# Tuning an antibody against KhpA

KhpA is an RNA-binding protein, here from the Bacillaceae. The antibody Fv in this study sits on a surface made of helices, strands and their connecting loops.

Target sequence: MGQTIELVKTLVKALVEHPEEVHVTEQVQEREVRFRLTVHPEDIRHVIGRRGRTIQAIRTVVAAAMASPGMRIHLEVHQREGVEE

Starting antibody: VH: EVQLQESGPSLVKPSQTLSLTCSVTGDSDGAYILSWIRKFPGNKLEYMGYIFDEGTIYYHPSLKSRISITRDTSKNQYYLQLNSVTTEDTATYYCASDGDDVWGAGTTVTVSS VL: DIVLTQSPATLSVTPGDSVSLSCRASQSVEKLLHWYQQKSHESPRLLIKYATTLLSGIPSRFSGSGSGTDFTLSINSVETEDFGMYFCQQLYLMPYTFGGGTKLEIK

The two are predicted to dock like this:
């Protein structure tokens, strides 16, 4: 479980020009793990890739590394959002 | 190279739904982020929301209750719906591709009785 | 939301003059600021990405500077094709926001 989030960070940091701006959060449920990823705006294209091919490859590798029957993985890329005051 | 073109009605009545299409043509390495932006009379620009090529969506909080952004990847088209429009929604609507750094030509929509 | 204040609202110049347009942010946006040009009856055209990066195909008389809260677009020796509206946009936090614009017009 904790190893999987570090794998996500490692893969994404290797693809981006601003590794210090890579942030990943994890939400675990009974049969589901959701990773919420944000990166520097310049790096969105490097993470998603043409037709989403890069992010799909990351999803495939992360899912294989979990190797947990019945567990689903969601990896979502988001732009950074302001906190309402 | 990459071209974006907005299409849809130029006149919509209050309380109706505004529906626009953004068509993407040309040699694109893919629109990574497709955004909808509108320009009000008086030159005020408002960022309405985006959809990533992989499907993740963002809506401006002030529009969240009445906006919908969708796409059809087989047609390379993107859609904006804005429900329950008022005259304050009168604007020129643009789609823009962040991956290609290009904006569409824009389409002017007037909301009037 | 991050407010961008552009000044002046209107700038009247003669071709050949050099000018500077200001954009101020209500909080730091680092260098995550774009500059656009919009001529009458045209869509916005991206000139400068990330405060200082001139896009390919944009004349070298355009330049951008600044970071944090204070940003400047400079045009060295304005040409007749440069008249129109100029907008800044921050890309630091959603929702992305735009400045109110500066109109560059012939004197």
């Amino acid at each position: 479980m904790g190893q999987t989030i570090e794998l996500v960070k490692t893969l994404v940091k290797a693809l981006v020009e601003h590794p210090e701006e890579v942030h990943v959060t994890e939400q675990v449920q009974e049969r589901e793990v959701r990773f919420r990823l944000t990166v520097h705006p310049e790096d969105i294209r490097h993470v998603i890739g043409r037709r989403g091919r890069t992010i799909q490859a990351i999803r495939t590798v992360v899912a294989a590394a979990m190797a947990s029957p019945g567990m689903r993985i969601h990896l979502e890329v988001h732009q950074r959002e302001g906190v309402e005051e | 190279e990459v071209q974006l073109q907005e299409s849809g009605p130029s006149l919509v009545k209050p309380s109706q739904t505004l529906s626009l299409t953004c068509s993407v043509t040309g040699d694109s390495d893919g629109a990574y982020i497709l955004s909808w932006i509108r320009k009000f009379p008086g030159n005020k620009l408002e960022y309405m929301g985006y959809i990533f090529d992989e499907g993740t969506i963002y809506y401006h909080p002030s529009l969240k209750s009445r906006i919908s952004i969708t796409r059809d990847t087989s047609k390379n088209q993107y859609y904006l719906q804005l429900n329950s429009v008022t005259t304050e929604d009168t604007a020129t609507y643009y789609c823009a591709s962040d991956g290609d750094d290009v904006w569409g030509a824009g389409t002017t929509v007037t909301v009037s009785s | 939301d991050i407010v961008l204040t552009q000044s002046p609202a209107t700038l009247s110049v003669t071709p050949g003059d050099s000018v500077s347009l200001s954009c101020r942010a209500s909080q730091s946006v680092e260098k995550l600021l774009h500059w656009y040009q919009q001529k009458s009856h045209e869509s916005p055209r991206l000139l400068i990405k990330y405060a200082t990066t001139l896009l390919s195909g944009i004349p070298s008389r355009f330049s951008g500077s600044g970071s944090g809260t204070d940003f400047t677009l400079s045009i060295n020796s304005v040409e007749t094709e440069d008249f129109g509206m100029y907008f800044c946009q921050q890309l630091y936090l959603m929702p992305y926001t735009f400045g109110g614009g500066t109109k560059l017009e012939i004197k």

The starting heavy chain covers KhpA's hydrophobic Ile44, Ile48 and Val77, while the light chain meets His40 to Glu42 and the Gln79 to Gly82 loop. Numbering is sequential along each chain, with no antibody scheme applied.

All structures and binding effects here come from computation, not measurement. Each mutant is compared with the reference, the best design so far.

## Heavy Glu54Trp and Tyr58Asn, light Leu32Thr and Tyr92Trp

Heavy Glu54 touches KhpA's Ile55 and pairs with Arg59, and heavy Tyr58 rests on Glu81. Light Leu32 covers His40 and Pro41, and light Tyr92 holds Arg80.

Modeling these mutations together greatly destabilizes the complex. No reliable pose emerges, so the blame cannot be divided.

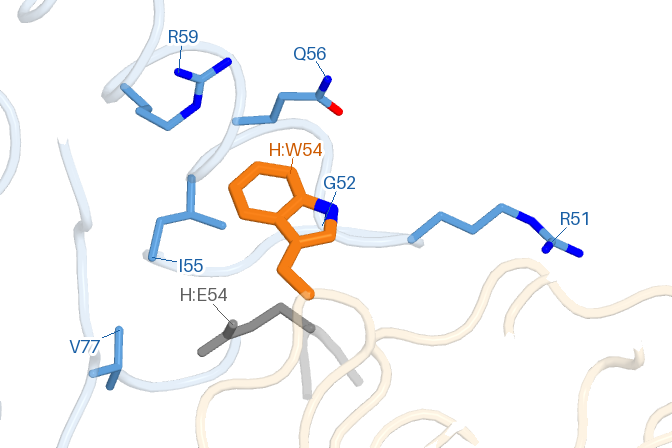
Heavy Glu54Trp near Ile55 and Arg59, with the old side chain gray, the new one orange and KhpA residues blue. Only one of the repeated predictions is pictured each time, with dashes for its possible hydrogen bonds; some don't hold up in repeat predictions, and the text doesn't count them.

## Heavy Ala31Phe

Ala31, in CDR-H1, has no lasting contact with KhpA. With phenylalanine there, predicted affinity increases, and this mutant becomes the reference.

Phe31 lies against the target's Arg51, and their backbones form a hydrogen bond. The larger side chain may help settle the loop against KhpA.

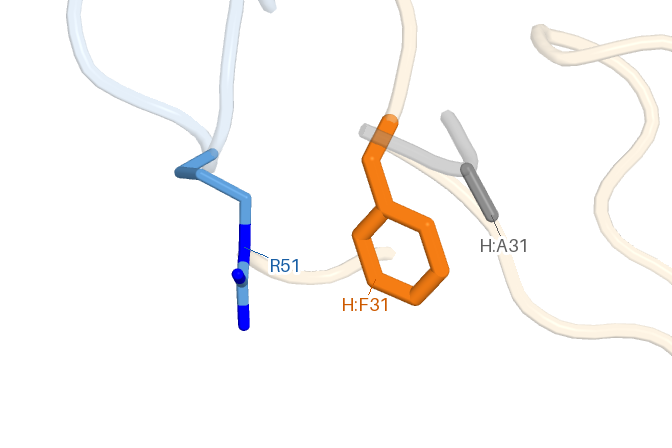
Heavy Ala31Phe beside KhpA's Arg51.

## Light Tyr92Trp

Tyr92, in CDR-L3, leans on KhpA's Arg80 and hydrogen-bonds to it through its own backbone. The tryptophan mutant loses predicted affinity.

Trp92 still touches Arg80, but the hydrogen bond disappears, as does light Leu93's contact with Glu81. The bulkier ring probably shifts the loop.

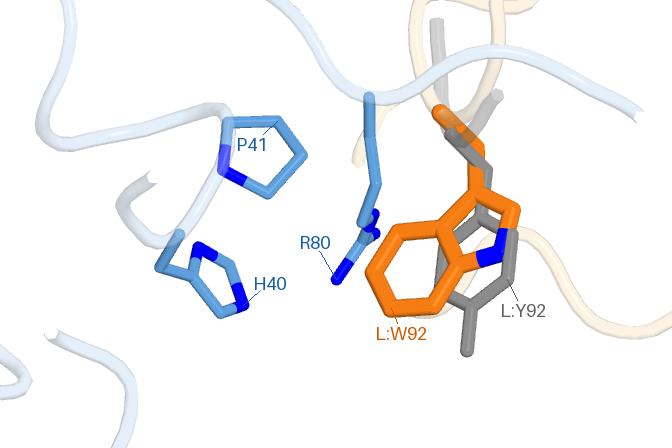
Light Tyr92Trp with KhpA's His40, Pro41 and Arg80.

## Heavy Asp29Lys and Phe52His, light Leu93His and Met94His

Heavy Asp29 forms a salt bridge with KhpA's Arg50, and heavy Phe52 covers Ile44, Ile48 and Gln79. Light Leu93 and Met94 line the Gln79 to Gly82 loop.

By the model's reckoning, this is a far weaker binder, with no dependable pose. A positive charge beside arginine and a polar ring on hydrophobic surface are plausible causes, though neither is isolated.

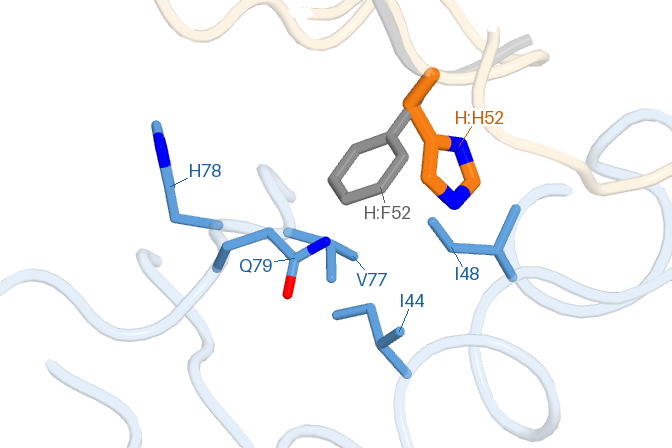
Heavy Phe52His near KhpA's Ile44, Ile48 and Val77, with the mutant laid onto the earlier design's pose.

## Heavy Tyr32Asp, light Tyr96Phe

Heavy Tyr32 sits against KhpA's Ile44, Arg45 and Ile48, while light Tyr96 hydrogen-bonds to Gln79. The computed change in binding is a decrease.

Asp32 gains a salt bridge with Arg45, but Phe96, lacking a hydroxyl, merely touches Gln79. The lost hydrogen bond or a charge near the isoleucines could be responsible.

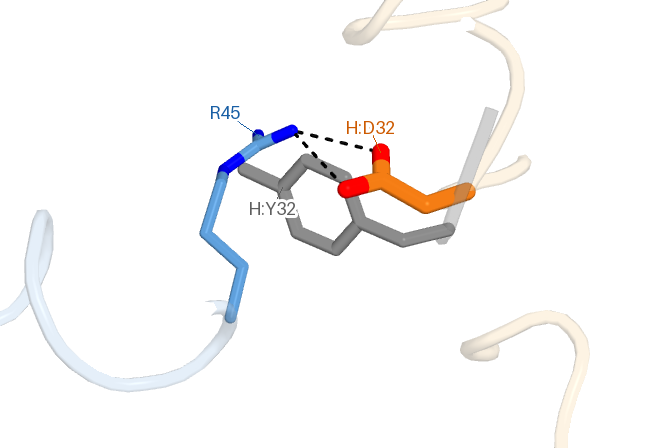
Heavy Tyr32Asp beside KhpA's Arg45, with the old binder laid onto the new pose.

## Light Tyr50His

Tyr50, in CDR-L2, rests against KhpA's Glu42. The histidine mutant is expected to bind less tightly than the reference.

His50 keeps that contact, and heavy Asp53 even gains a hydrogen bond to Arg51's backbone. The contacts do not explain the loss.

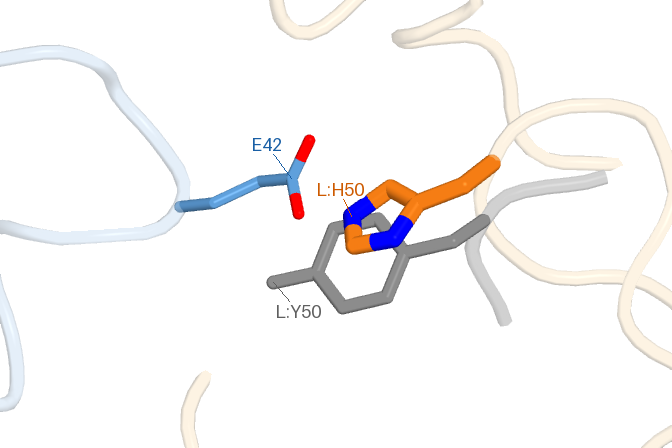
Light Tyr50His next to KhpA's Glu42.

## Heavy Tyr32Met and Thr56Ser

Tyr32 covers KhpA's Ile44, Arg45 and Ile48, while Thr56, in CDR-H2, only grazes Val77 and His78. In the model, this pair stabilizes the complex, and both mutations carry forward.

Met32 makes no persistent contact, but Ser56 hydrogen-bonds to Val77's backbone. Dropping threonine's methyl may let the hydroxyl reach the strand, although neither mutation is tested alone.

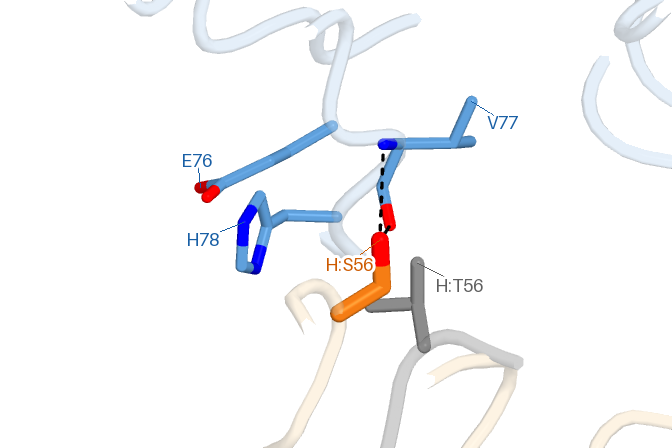
Heavy Thr56Ser alongside KhpA's Glu76, Val77 and His78.

## Heavy Ile57Val

Ile57 just brushes KhpA's His78. With valine, predicted affinity falls below the reference.

Val57 is equally peripheral. Elsewhere, heavy Glu54 gains a salt bridge with Arg59, while heavy Ile33 loses Ile48, so the cost may be an indirect loosening of hydrophobic packing.

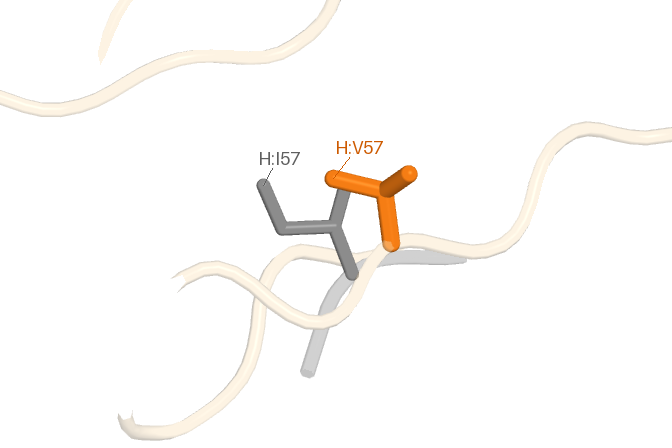
Heavy Ile57Val, with no KhpA residue close enough to draw.

## Heavy Gly30Ser and Gly55Glu

Gly30 shares a backbone hydrogen bond with KhpA's Arg51, and Gly55 skims Glu76 and His78. The mutant roughly keeps its predicted affinity, so the reference stands.

Ser30 preserves the backbone bond, and Glu55 hydrogen-bonds to His74. That new bond may only repay the cost of taking glutamate out of water.

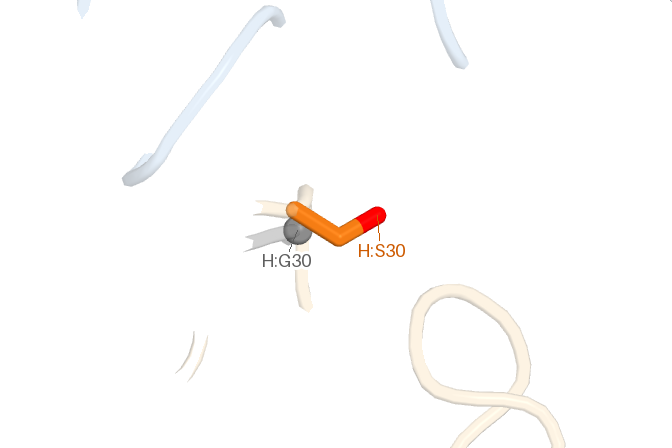
Heavy Gly30Ser, with no KhpA residue within drawing range.

## Heavy Gly30Ser, Phe52Ile and Gly55Glu, light Leu93Gln

The same glycine mutations return with others. Heavy Phe52 currently touches KhpA's Ile48 and Ile55, and light Leu93 spans Arg80 to Gly82.

The model rates this a stronger binder, and it becomes the reference. Ile52 nestles against Ile48 and Val77, Glu55 reaches Arg34, Arg59 and His74, and Gln93 retains only Gly82. Heavy Ile33 gains Ile44, and heavy Tyr50 bonds to His78.

Since the glycine mutations were neutral by themselves, the gain seems to need Ile52, Gln93 or both. A branched aliphatic side chain may fit this hydrophobic patch better than a ring.

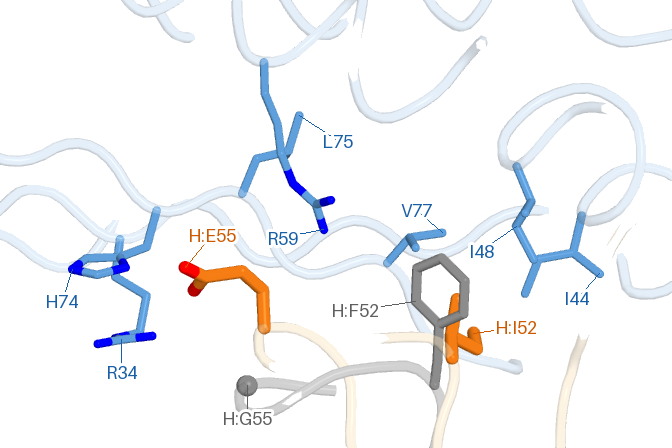
Heavy Gly55Glu and Phe52Ile among KhpA's Arg34, Ile48, Arg59, His74 and Val77.

## Heavy Glu55Asp

Glu55 forms a salt bridge with KhpA's Arg34, touches Arg59 and hydrogen-bonds to His74. Shortening it brings essentially no computed change in binding, and glutamate stays.

Asp55 keeps only the His74 bond, suggesting that the arginine contacts add little.

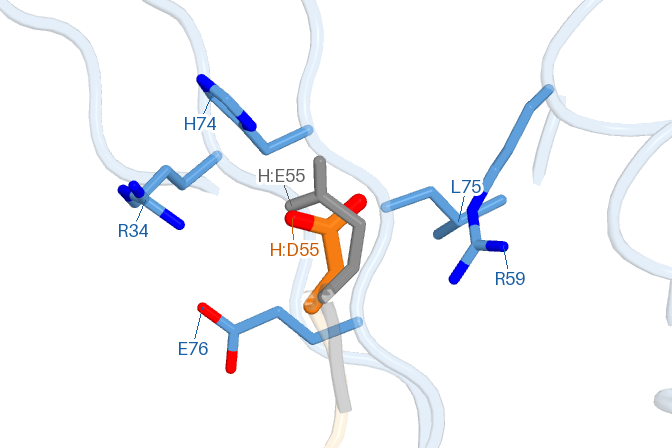
Heavy Glu55Asp near KhpA's Arg34, Arg59 and His74.

## Heavy Ser30Phe and Tyr58Ser, light Leu32Met and Tyr92Glu

Heavy Ser30 bonds to KhpA's Arg51 backbone, and heavy Tyr58 lies on Glu81. Light Leu32 covers His40 to Glu42, and light Tyr92 holds Arg80.

This mutant is predicted to bind far less tightly. Ser58 hydrogen-bonds to Glu81, Glu92 pairs with Arg80, and Met32 touches Pro41 and Arg80. However, Phe30 loses contact and heavy Ile33 leaves Ile48. The new polar links apparently cannot replace the lost packing and backbone bonds.

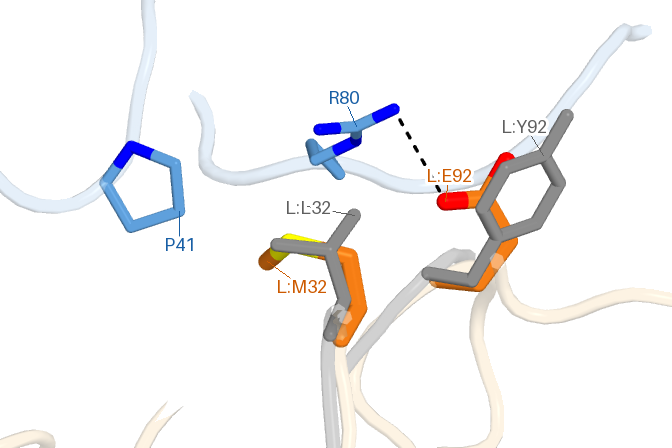
Light Leu32Met and Tyr92Glu by KhpA's Pro41 and Arg80, with the old binder laid onto the new pose.

## Light Leu32Val and Tyr92Phe

Leu32, in CDR-L1, spans KhpA's His40, Pro41 and Glu42, while Tyr92 engages Arg80. When the pair is modeled, the complex is destabilized.

Phe92 preserves the Arg80 interactions, but Val32 reaches only Pro41, and heavy Phe31 loses Arg45 and Ile48. Valine's shorter reach is a plausible cause, though the missing tyrosine hydroxyl could also matter.

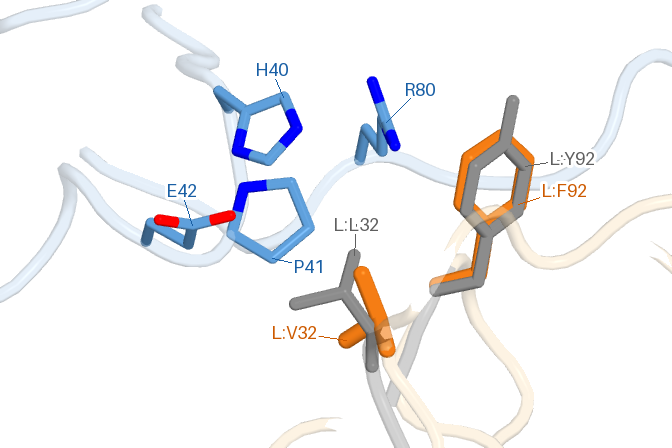
Light Leu32Val and Tyr92Phe with KhpA's His40, Pro41, Glu42 and Arg80.

## Heavy Asp29His, Ser30Asn, Phe31Asn and Asp53Ile

Asp29 and Asp53 pair with KhpA's Arg50 and Arg59, respectively. Ser30 bonds to Arg51, and Phe31 now rests on Arg45 and Ile48.

Predicted affinity decreases relative to the reference. His29 hydrogen-bonds to Arg50 and Arg51, but the other new residues make glancing contact at most. Stripping acids from beside this arginine-rich surface probably contributes.

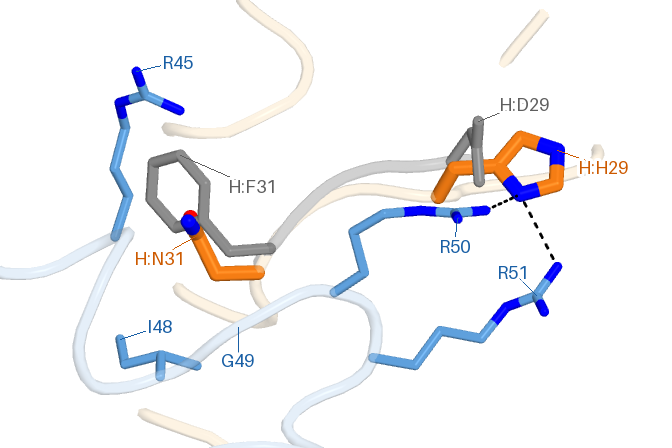
Heavy Phe31Asn and Asp29His near KhpA's Arg45, Ile48, Arg50 and Arg51.

## Heavy Phe31Leu

Phe31 lies against KhpA's Arg45 and Ile48. The leucine mutant is expected to keep about the same affinity, so phenylalanine stays.

Leu31 has no stable contact, but the loop rearranges: heavy Asp27 takes over the Arg50 salt bridge, and heavy Asp29 the Arg51 backbone bond. This may compensate, making the ring dispensable.

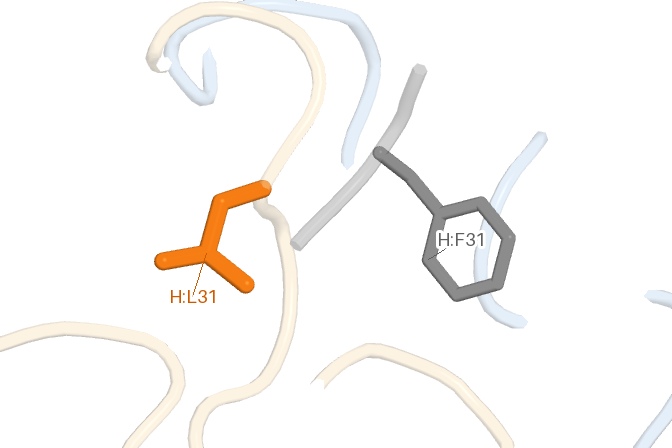
Heavy Phe31Leu, with the old binder laid onto the new pose and no KhpA residue close enough to draw.

## What KhpA wants from a binder

The best design carries heavy Gly30Ser, Ala31Phe, Tyr32Met, Phe52Ile, Gly55Glu and Thr56Ser, plus light Leu93Gln. It is predicted to bind far better than the starting antibody, with a confidently modeled interface.

Final antibody: VH: EVQLQESGPSLVKPSQTLSLTCSVTGDSDSFMILSWIRKFPGNKLEYMGYIIDEESIYYHPSLKSRISITRDTSKNQYYLQLNSVTTEDTATYYCASDGDDVWGAGTTVTVSS VL: DIVLTQSPATLSVTPGDSVSLSCRASQSVEKLLHWYQQKSHESPRLLIKYATTLLSGIPSRFSGSGSGTDFTLSINSVETEDFGMYFCQQLYQMPYTFGGGTKLEIK

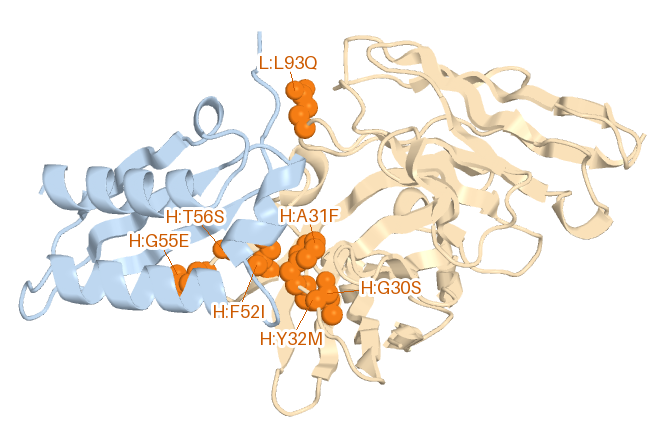
The final complex, with KhpA pale blue, the antibody pale orange and side chains that differ from the start as orange spheres.

The predictions favor a hydrophobic center, with heavy Ile33 and Ile52 covering KhpA's Ile44, Ile48 and Val77, and phenylalanine or leucine at heavy 31. Around it, they favor acids at heavy 29 and 53 facing Arg50 and Arg59, a backbone bond from CDR-H1 to Arg51, and a small hydroxyl at heavy 56 for Val77's backbone. Heavy 55 accepts either acid, and heavy 57 prefers isoleucine to valine. Several of these preferences rest on grouped mutations and remain tentative.

On the light chain, the predictions favor keeping Leu32 over His40 to Glu42 and Tyr50 against Glu42, with Tyr92, Met94 and Tyr96 holding the Gln79 to Gly82 loop. They argue against tryptophan at light 92, histidine at light 50, and trading packing or backbone bonds for extra salt bridges.